# Side-chain replacements in a minibinder against the HopJ type III effector protein

The target is the bacterial HopJ type III effector protein.

Target sequence: MTDLNDFRARLRSGEHAFADTLAFVAAHYDYRPSAFVNGSLENAAGQNEGSCKTLGLALLENFGDEEALLAFGEHYRAVLADPQGCDHGNIRALMRSGLAGVRFAGQPLGHKG

Starting minibinder sequence: SLTFAERRARAIAHGRPPPTKEQYRQSLERDLRRFQRRLRRLQRRLRRLRRSGLASQAEIRRTIRQIEASRALIEATRRNLSALS

The two are predicted to dock like this:
């Protein structure tokens, strides 16, 4: 869809905000919390919902690993600035294992009808 | 969890060779063993928390939610394995 193409193009601007990803998800998808794993990191349904939405979007729309990371906006940039930190566990897990390491128990996003 | 068809489509979309059915089955079997081991650890943890009498309700609820997550992941993995037969 054209809005998705615009969203993906803006990911590489260097100034993408995580709020932009959340707003895009809210505008175009129905969200249902799902349990998921990200590499070795396990997330219960309702836990880490920003990551659930972002990784759910990335899988549904076939993002590459870098696009998924860029969709975390300033939080990804913060991880890059502090590679030895322990915060933002889902971003750090995504950097280690890629989207290939992500498994959802349900389907967190569906297209609005 | 991606189905076999979805996993193949994703590989093709990113210019990578799609997995064989056997490669996909093996990845599901690894996932299943991992989730089952975690479920057993969490069930033991819940029993210890209940026996101690000192665990907070928040800690007990968190462990129950983790058990539910592991069961859901196991069920999704089994569905995908069943679909390959």
């Amino acid at each position: 869809m054209t809005d998705l193409n615009d969203f993906r193009a803006r990911l590489r601007s260097g100034e993408h905000a995580f709020a932009d990803t959340l707003a895009f998800v809210a505008a175009h998808y129905d969200y249902r919390p799902s349990a998921f794993v990200n590499g070795s990191l396990e997330n219960a349904a309702g836990q880490n919902e920003g990551s659930c939405k972002t990784l759910g979007l990335a899988l549904l729309e076939n993002f590459g690993d870098e696009e998924a990371l860029l969709a975390f906006g300033e939080h990804y940039r913060a991880v890059l600035a502090d590679p030895q930190g322990c915060d933002h566990g889902n971003i750090r897990a995504l950097m280690r294992s890629g989207l290939a390491g992500v498994r959802f128990a349900g389907q967190p996003l569906g297209h609005k009808g | 969890s991606l189905t076999f068809a979805e996993r193949r489509a994703r590989a093709i979309a990113h210019g990578r060779p799609p997995p064989t059915k056997e490669q996909y089955r093996q990845s599901l079997e690894r996932d299943l063993r991992r989730f089952q081991r975690r479920l057993r650890r969490l069930q033991r943890r819940l029993r210890r928390l209940r026996r101690s009498g000192l665990a907070s309700q928040a800690e007990i609820r968190r462990t129950i939610r983790q058990i539910e997550a592991s069961r859901a992941l196991i069920e999704a993995t089994r569905r995908n394995l069943s679909a390959l037969s």

All structures are computed models of the complex, and the binding outcomes are predictions drawn from them, not measurements.

1. R38Q, in helix 2 of the binder, gives a large predicted loss against the starting sequence, which remains the working design. R38 lies against target E42 and forms a salt bridge with it. Glutamine is shorter and neutral, and the candidate cannot be placed reliably on the target. In this design, the charge pair may help hold helix 2 in position.

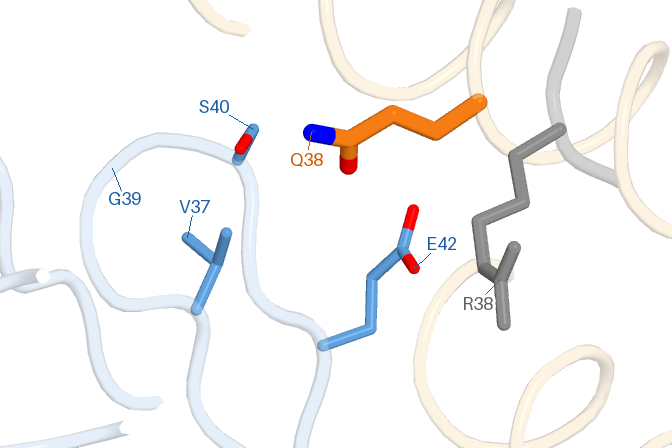
R38Q is shown with the old side chain in gray, the new one in orange, and target V37, G39, S40 and E42 in blue. Dashes in these pictures mark polar contacts in a single prediction; the text follows the consensus of the predictions, so the two can differ.

2. S1H/L73F makes a much poorer predicted binder. S1, at the binder's N terminus, hydrogen-bonds backbone to backbone with target strand residue F104, while L73 in helix 3 rests against target R103 and A105. Both replacements introduce bulky rings, but no dependable complex emerges, and their effects cannot be separated here.

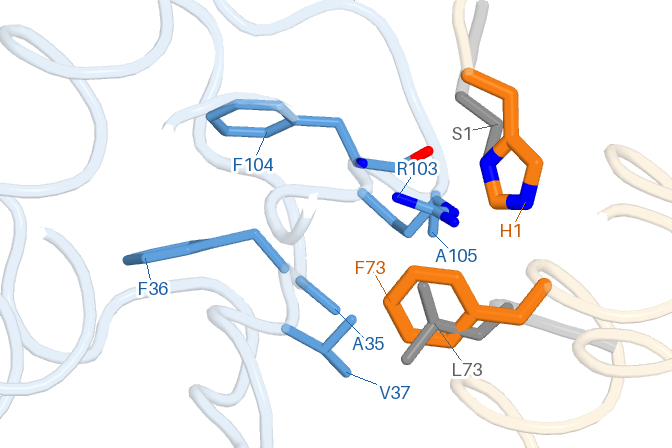
S1H and L73F are shown with target A35, F36, V37, R103, F104 and A105.

3. With A83P, predicted affinity increases, and this candidate becomes the working design. The position lies in the binder's C-terminal loop, where neither alanine nor proline makes lasting contact with the target. Proline restricts the backbone and might steady the end of the chain, but the contacts do not explain the gain.

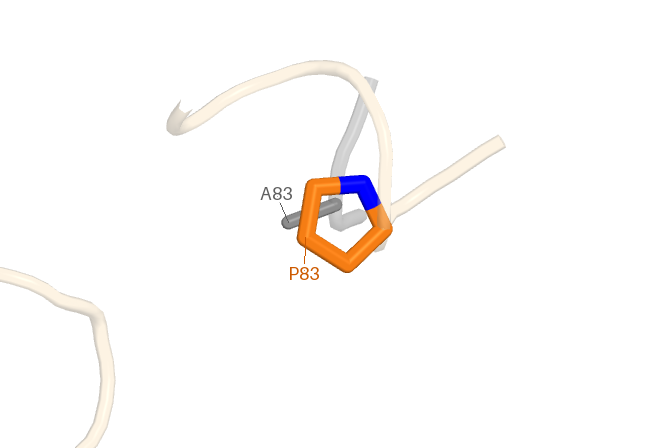
A83P is shown with no target residue near enough to draw.

4. A13E/D31E scores far below the new working design. Binder A13, in helix 1, has no regular partner, whereas D31 in helix 2 sits against target R103 and forms a salt bridge with it. The replacements add one acidic side chain and lengthen another. The candidate's placement is uncertain, and this pair alone does not show which is responsible.

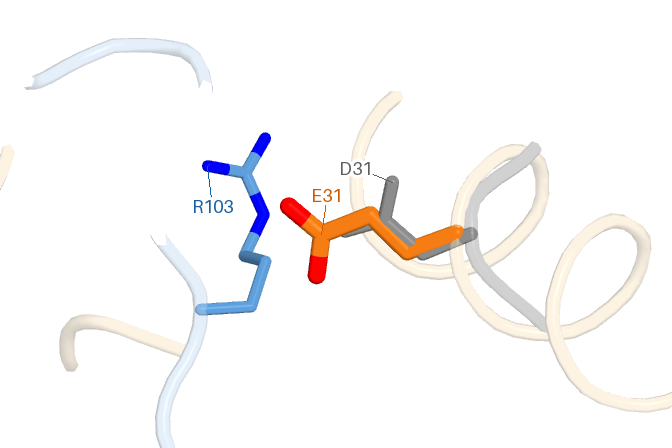
D31E is shown near target R103, with the candidate laid onto the earlier design's pose.

5. A13E/R16K produces a predicted loss. Binder E13 now touches and hydrogen-bonds to target N62, which alanine does not engage. Loop position 16 keeps its positive charge and has no persistent target contact as either arginine or lysine. The contacts leave the loss unexplained, and an added hydrogen bond evidently does not ensure a better predicted binder.

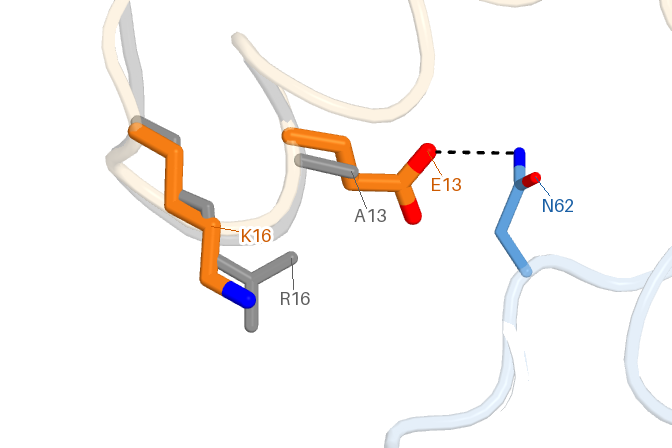
A13E and R16K are shown with target N62.

6. S1H/L73F, now on the design carrying P83, sharply decreases predicted affinity. Binder H1 leans on target R103 and still hydrogen-bonds to the F104 backbone, but the backbone-to-backbone bond of S1 is gone. F73 keeps the leucine's contacts with target R103 and A105 and extends over A35, F36, V37 and F104. Elsewhere, binder A69 leaves target A44, and binder R79 loses its hydrogen bond to the target A105 backbone. The larger side chains may shift helix 3, trading existing interactions for new packing.

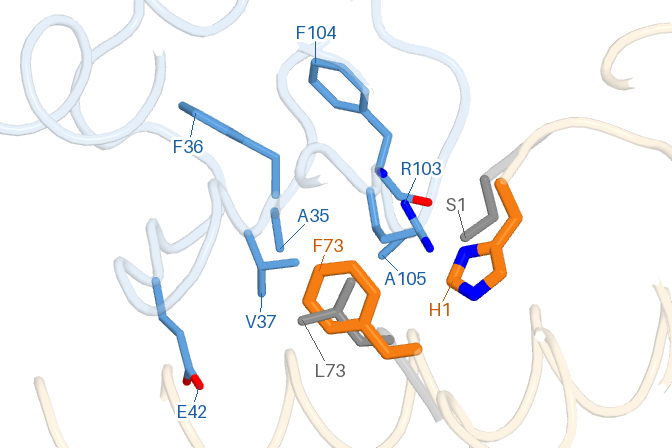
S1H and L73F are shown among target A35, F36, V37, E42, R103, F104 and A105.

7. D31E alone is a much poorer predicted binder. Glutamate keeps the charge that pairs binder D31 with target R103, yet the candidate has no well-defined binding position. The extra methylene probably puts the carboxylate at an unsuitable distance or angle. This replacement is enough to account for the loss in candidate 4, although that does not clear A13E.

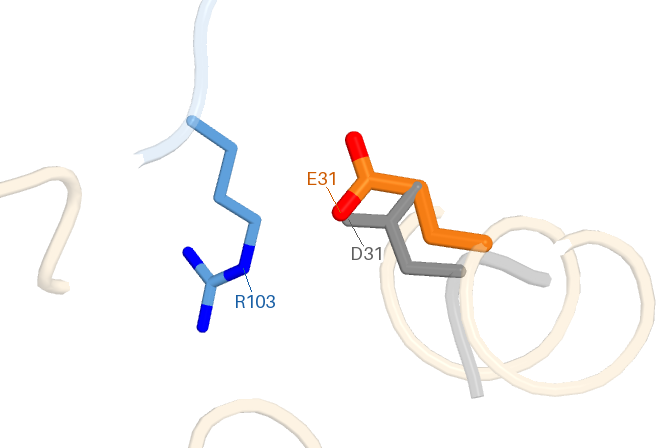
D31E is shown beside target R103.

8. R10K, in helix 1, brings a large predicted loss. Binder R10 donates a hydrogen bond to the backbone of target F63 and lies along target L99. With lysine, no reliable arrangement is found. Positive charge alone appears insufficient, perhaps because arginine's flat guanidinium group offers reach and hydrogen-bonding geometry that an amine lacks.

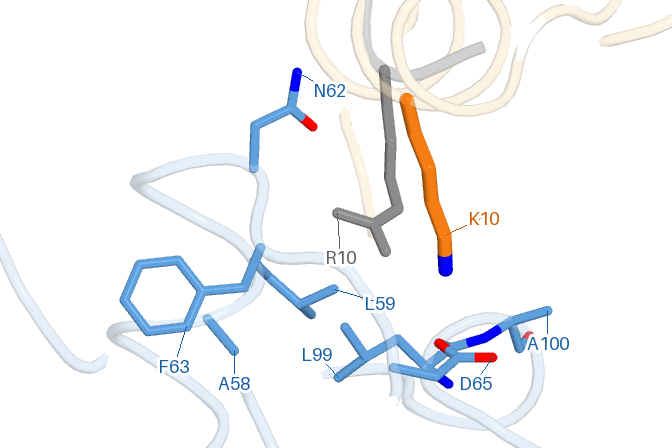
R10K is shown with target residues including N62, F63, D65 and L99.

9. A13E by itself scores far below the working design. The binder's alanine has no stable target contact to lose, and the glutamate candidate is too uncertainly placed to confirm the bond to target N62 seen in candidate 5. The replacement is unfavorable in this background for reasons the contacts do not reveal.

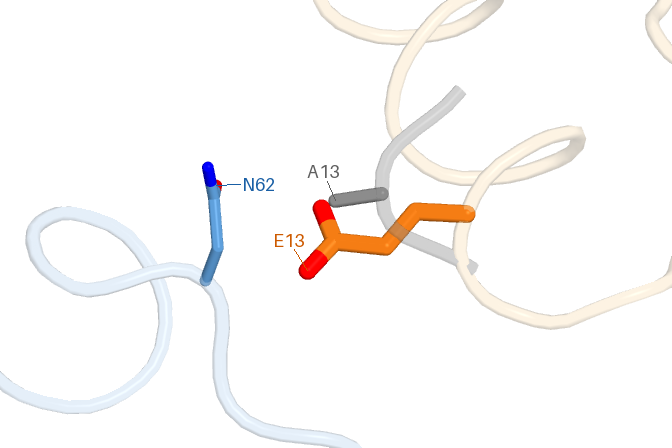
A13E is shown near target N62.

10. Q66R/A69K, both in helix 3, greatly decreases predicted affinity. Binder Q66 has no consistent partner, while A69 sits against target A44. Such a close fit between small side chains may leave little room for lysine. However, the candidate gives no trustworthy complex, and neither replacement is tested separately.

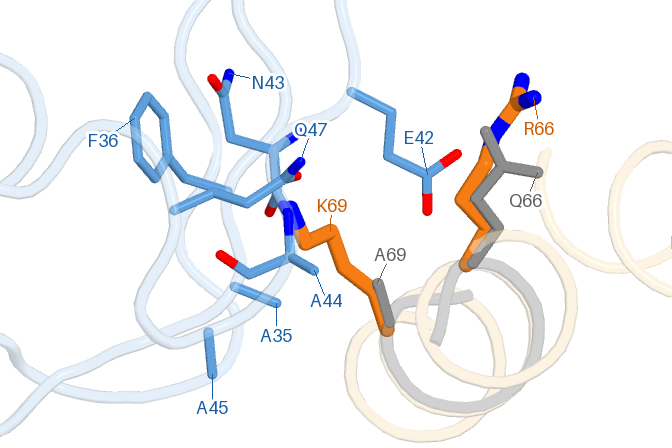
Q66R and A69K are shown on the earlier design's pose, near target residues including E42, N43 and A44.

11. R7D, in helix 1, yields a much poorer predicted binder. Binder R7 lies near target R103, which is also positive, so reversing the charge could in principle turn repulsion into attraction. Instead, the model no longer settles on a binding position. Arginine's length or hydrogen-bond donors may matter more than the nearby like charge, although its contacts here do not establish this.

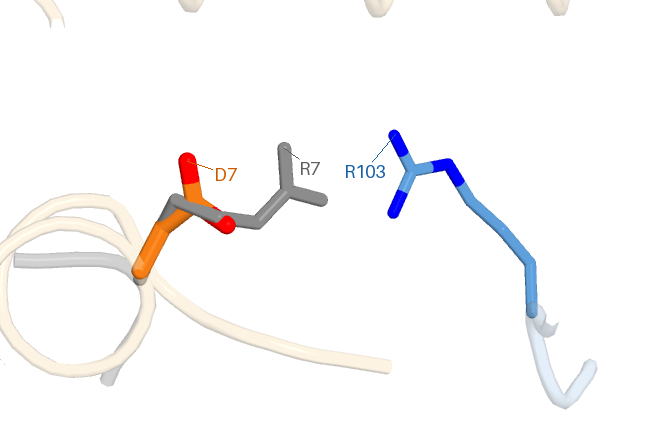
R7D is shown beside target R103.

12. S1H alone causes a large predicted loss. Binder S1 pairs with the backbone of target F104, whereas the histidine candidate cannot be positioned with confidence. A small side chain may let the terminus approach the target strand more easily. S1H could account for the losses in candidates 2 and 6, leaving the separate effect of L73F unknown.

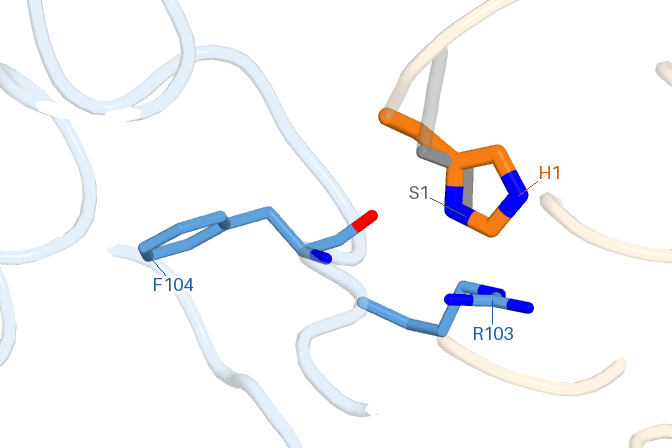
S1H is shown with target R103 and F104.

13. With D31H, predicted affinity decreases steeply. A larger, mostly neutral ring replaces the binder carboxylate that pairs with target R103, and the complex becomes poorly defined. Together with D31E, this suggests that the site needs both the negative charge and the short reach of aspartate.

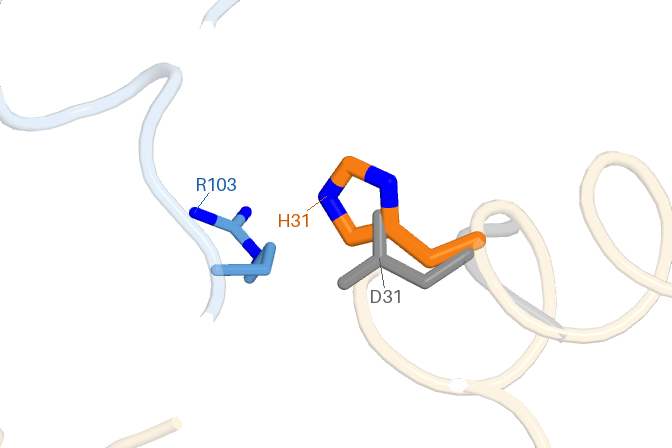
D31H is shown near target R103, with the candidate laid onto the earlier design's pose.

14. A13E/N80D gives a large predicted gain, and both replacements join P83 in the working design. Neither original residue has a steady target contact. Now E13 hydrogen-bonds to target N62, and D80 in helix 3 forms a salt bridge with target R103. Binder R7 is no longer close to that arginine and instead hydrogen-bonds to the backbones of target L99, A100 and V102. Binder S1 loses its backbone pairing with target F104, and binder L73 comes off target A105.

Only N80D distinguishes this candidate from candidate 9, so it makes the difference when E13 is present. The added carboxylate plausibly secures target R103 and lets the surrounding interface rearrange. Whether N80D would do as well without E13 is untested.

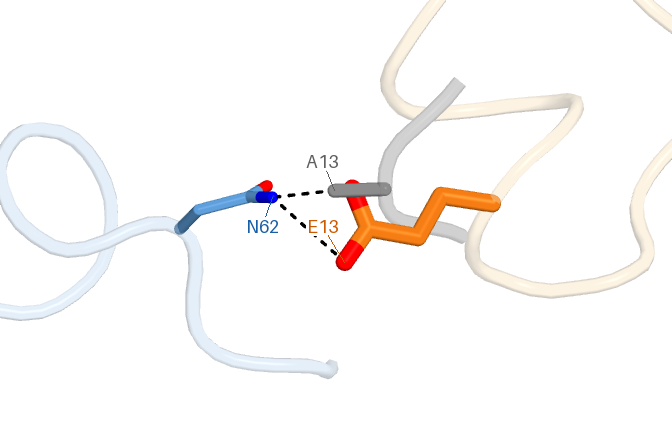
A13E is shown with target N62.

15. R10P scores far below the updated working design. Binder R10 here hydrogen-bonds to target N62 and the F63 backbone while resting on L99. Proline cannot donate these bonds and tends to disrupt a helix, and the candidate has no dependable placement. As with R10K, the loss of arginine's particular interactions is a likely cause.

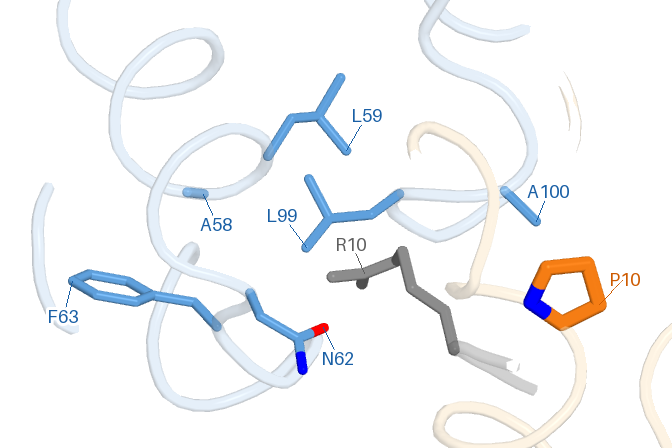
R10P is shown on the earlier design's pose, with target residues including N62, F63 and L99.

16. R34Q, in helix 2, is a poorer predicted binder. Binder R34 hydrogen-bonds to the backbone of target G39 and forms a salt bridge with target E42, whereas Q34 only grazes target S40 and E42. Binder R10 gains packing against target N62, but this apparently does not offset the lost reach and charge.

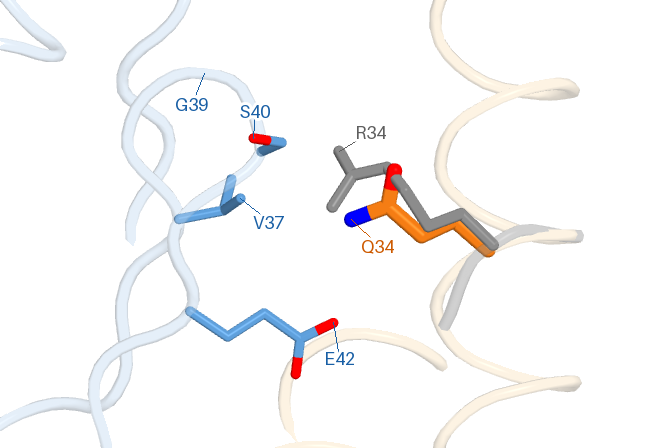
R34Q is shown with target V37, G39, S40 and E42.

17. R38S/A72L leaves predicted affinity essentially unchanged and is not carried forward. Binder S38 hydrogen-bonds to target E42 in place of arginine's packing and salt bridge. In helix 3, A72 brushes target A35 and A105, and L72 brushes only A105. Binder R7 also loses its bond to the target A100 backbone. The contrast with R38Q shows that arginine is not always required at position 38. The serine hydrogen bond, the R34 salt bridge to target E42 or the accompanying leucine may compensate.

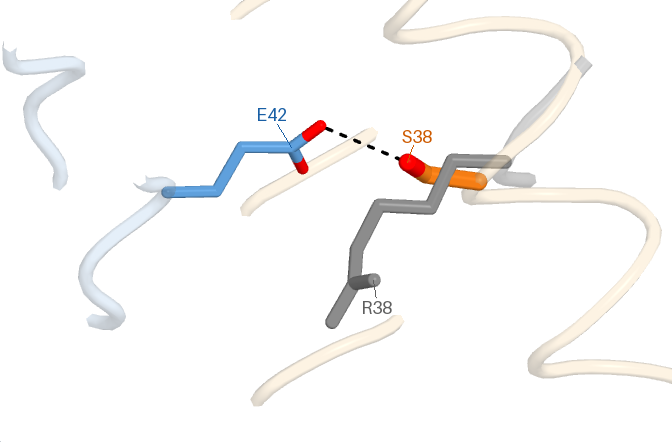
R38S is shown beside target E42.

The best design overall is candidate 14, which carries A13E/N80D/A83P. It is a far better predicted binder than the starting sequence, and its interface is modeled with confidence.

Final minibinder sequence: SLTFAERRARAIEHGRPPPTKEQYRQSLERDLRRFQRRLRRLQRRLRRLRRSGLASQAEIRRTIRQIEASRALIEATRRDLSPLS

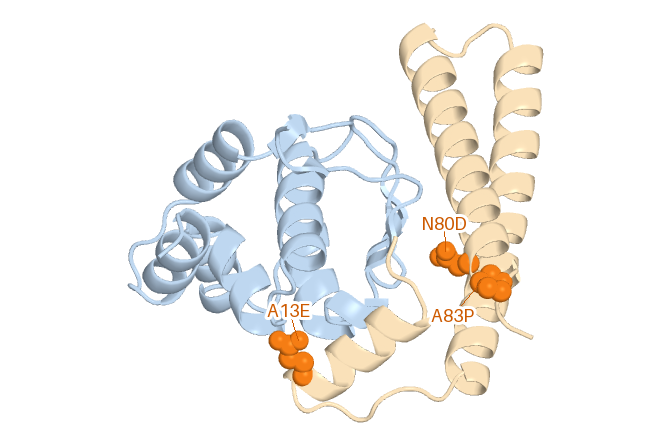
The whole final complex is shown with the target in pale blue, the binder in pale orange, and side chains that differ from the start as orange spheres.

The predictions favor short acidic side chains around target R103. Binder D31 and D80 form salt bridges with it from separate helices, supported by packing from L28 and a hydrogen bond from T77. On helix 1, they favor arginines at positions 7 and 10, which reach the target backbone at L99, A100 and V102, and at F63, respectively. Binder E13 and H14 hydrogen-bond to target N62, though E13 appears in a predicted gain only alongside D80. Nearby, binder R16 pairs with target D65.

Target E42 is best met by polar partners, with arginine preferred over glutamine at binder position 34 and some latitude, depending on context, at 38. Binder F35 and L73 supply nonpolar packing around target V37, while the small A69 and A76 fit against target A44 and A105. These packing roles rest mainly on modeled contacts, since none of these positions is varied alone. Away from the interface, proline is favored at binder position 83.

The predictions argue against lengthening or neutralizing binder D31, replacing R7 or R10, placing histidine at position 1, and introducing long basic side chains at 66 and 69 together. Even replacements that preserve charge can bring large predicted losses, so the favored side chains match this target in length and shape as well as charge.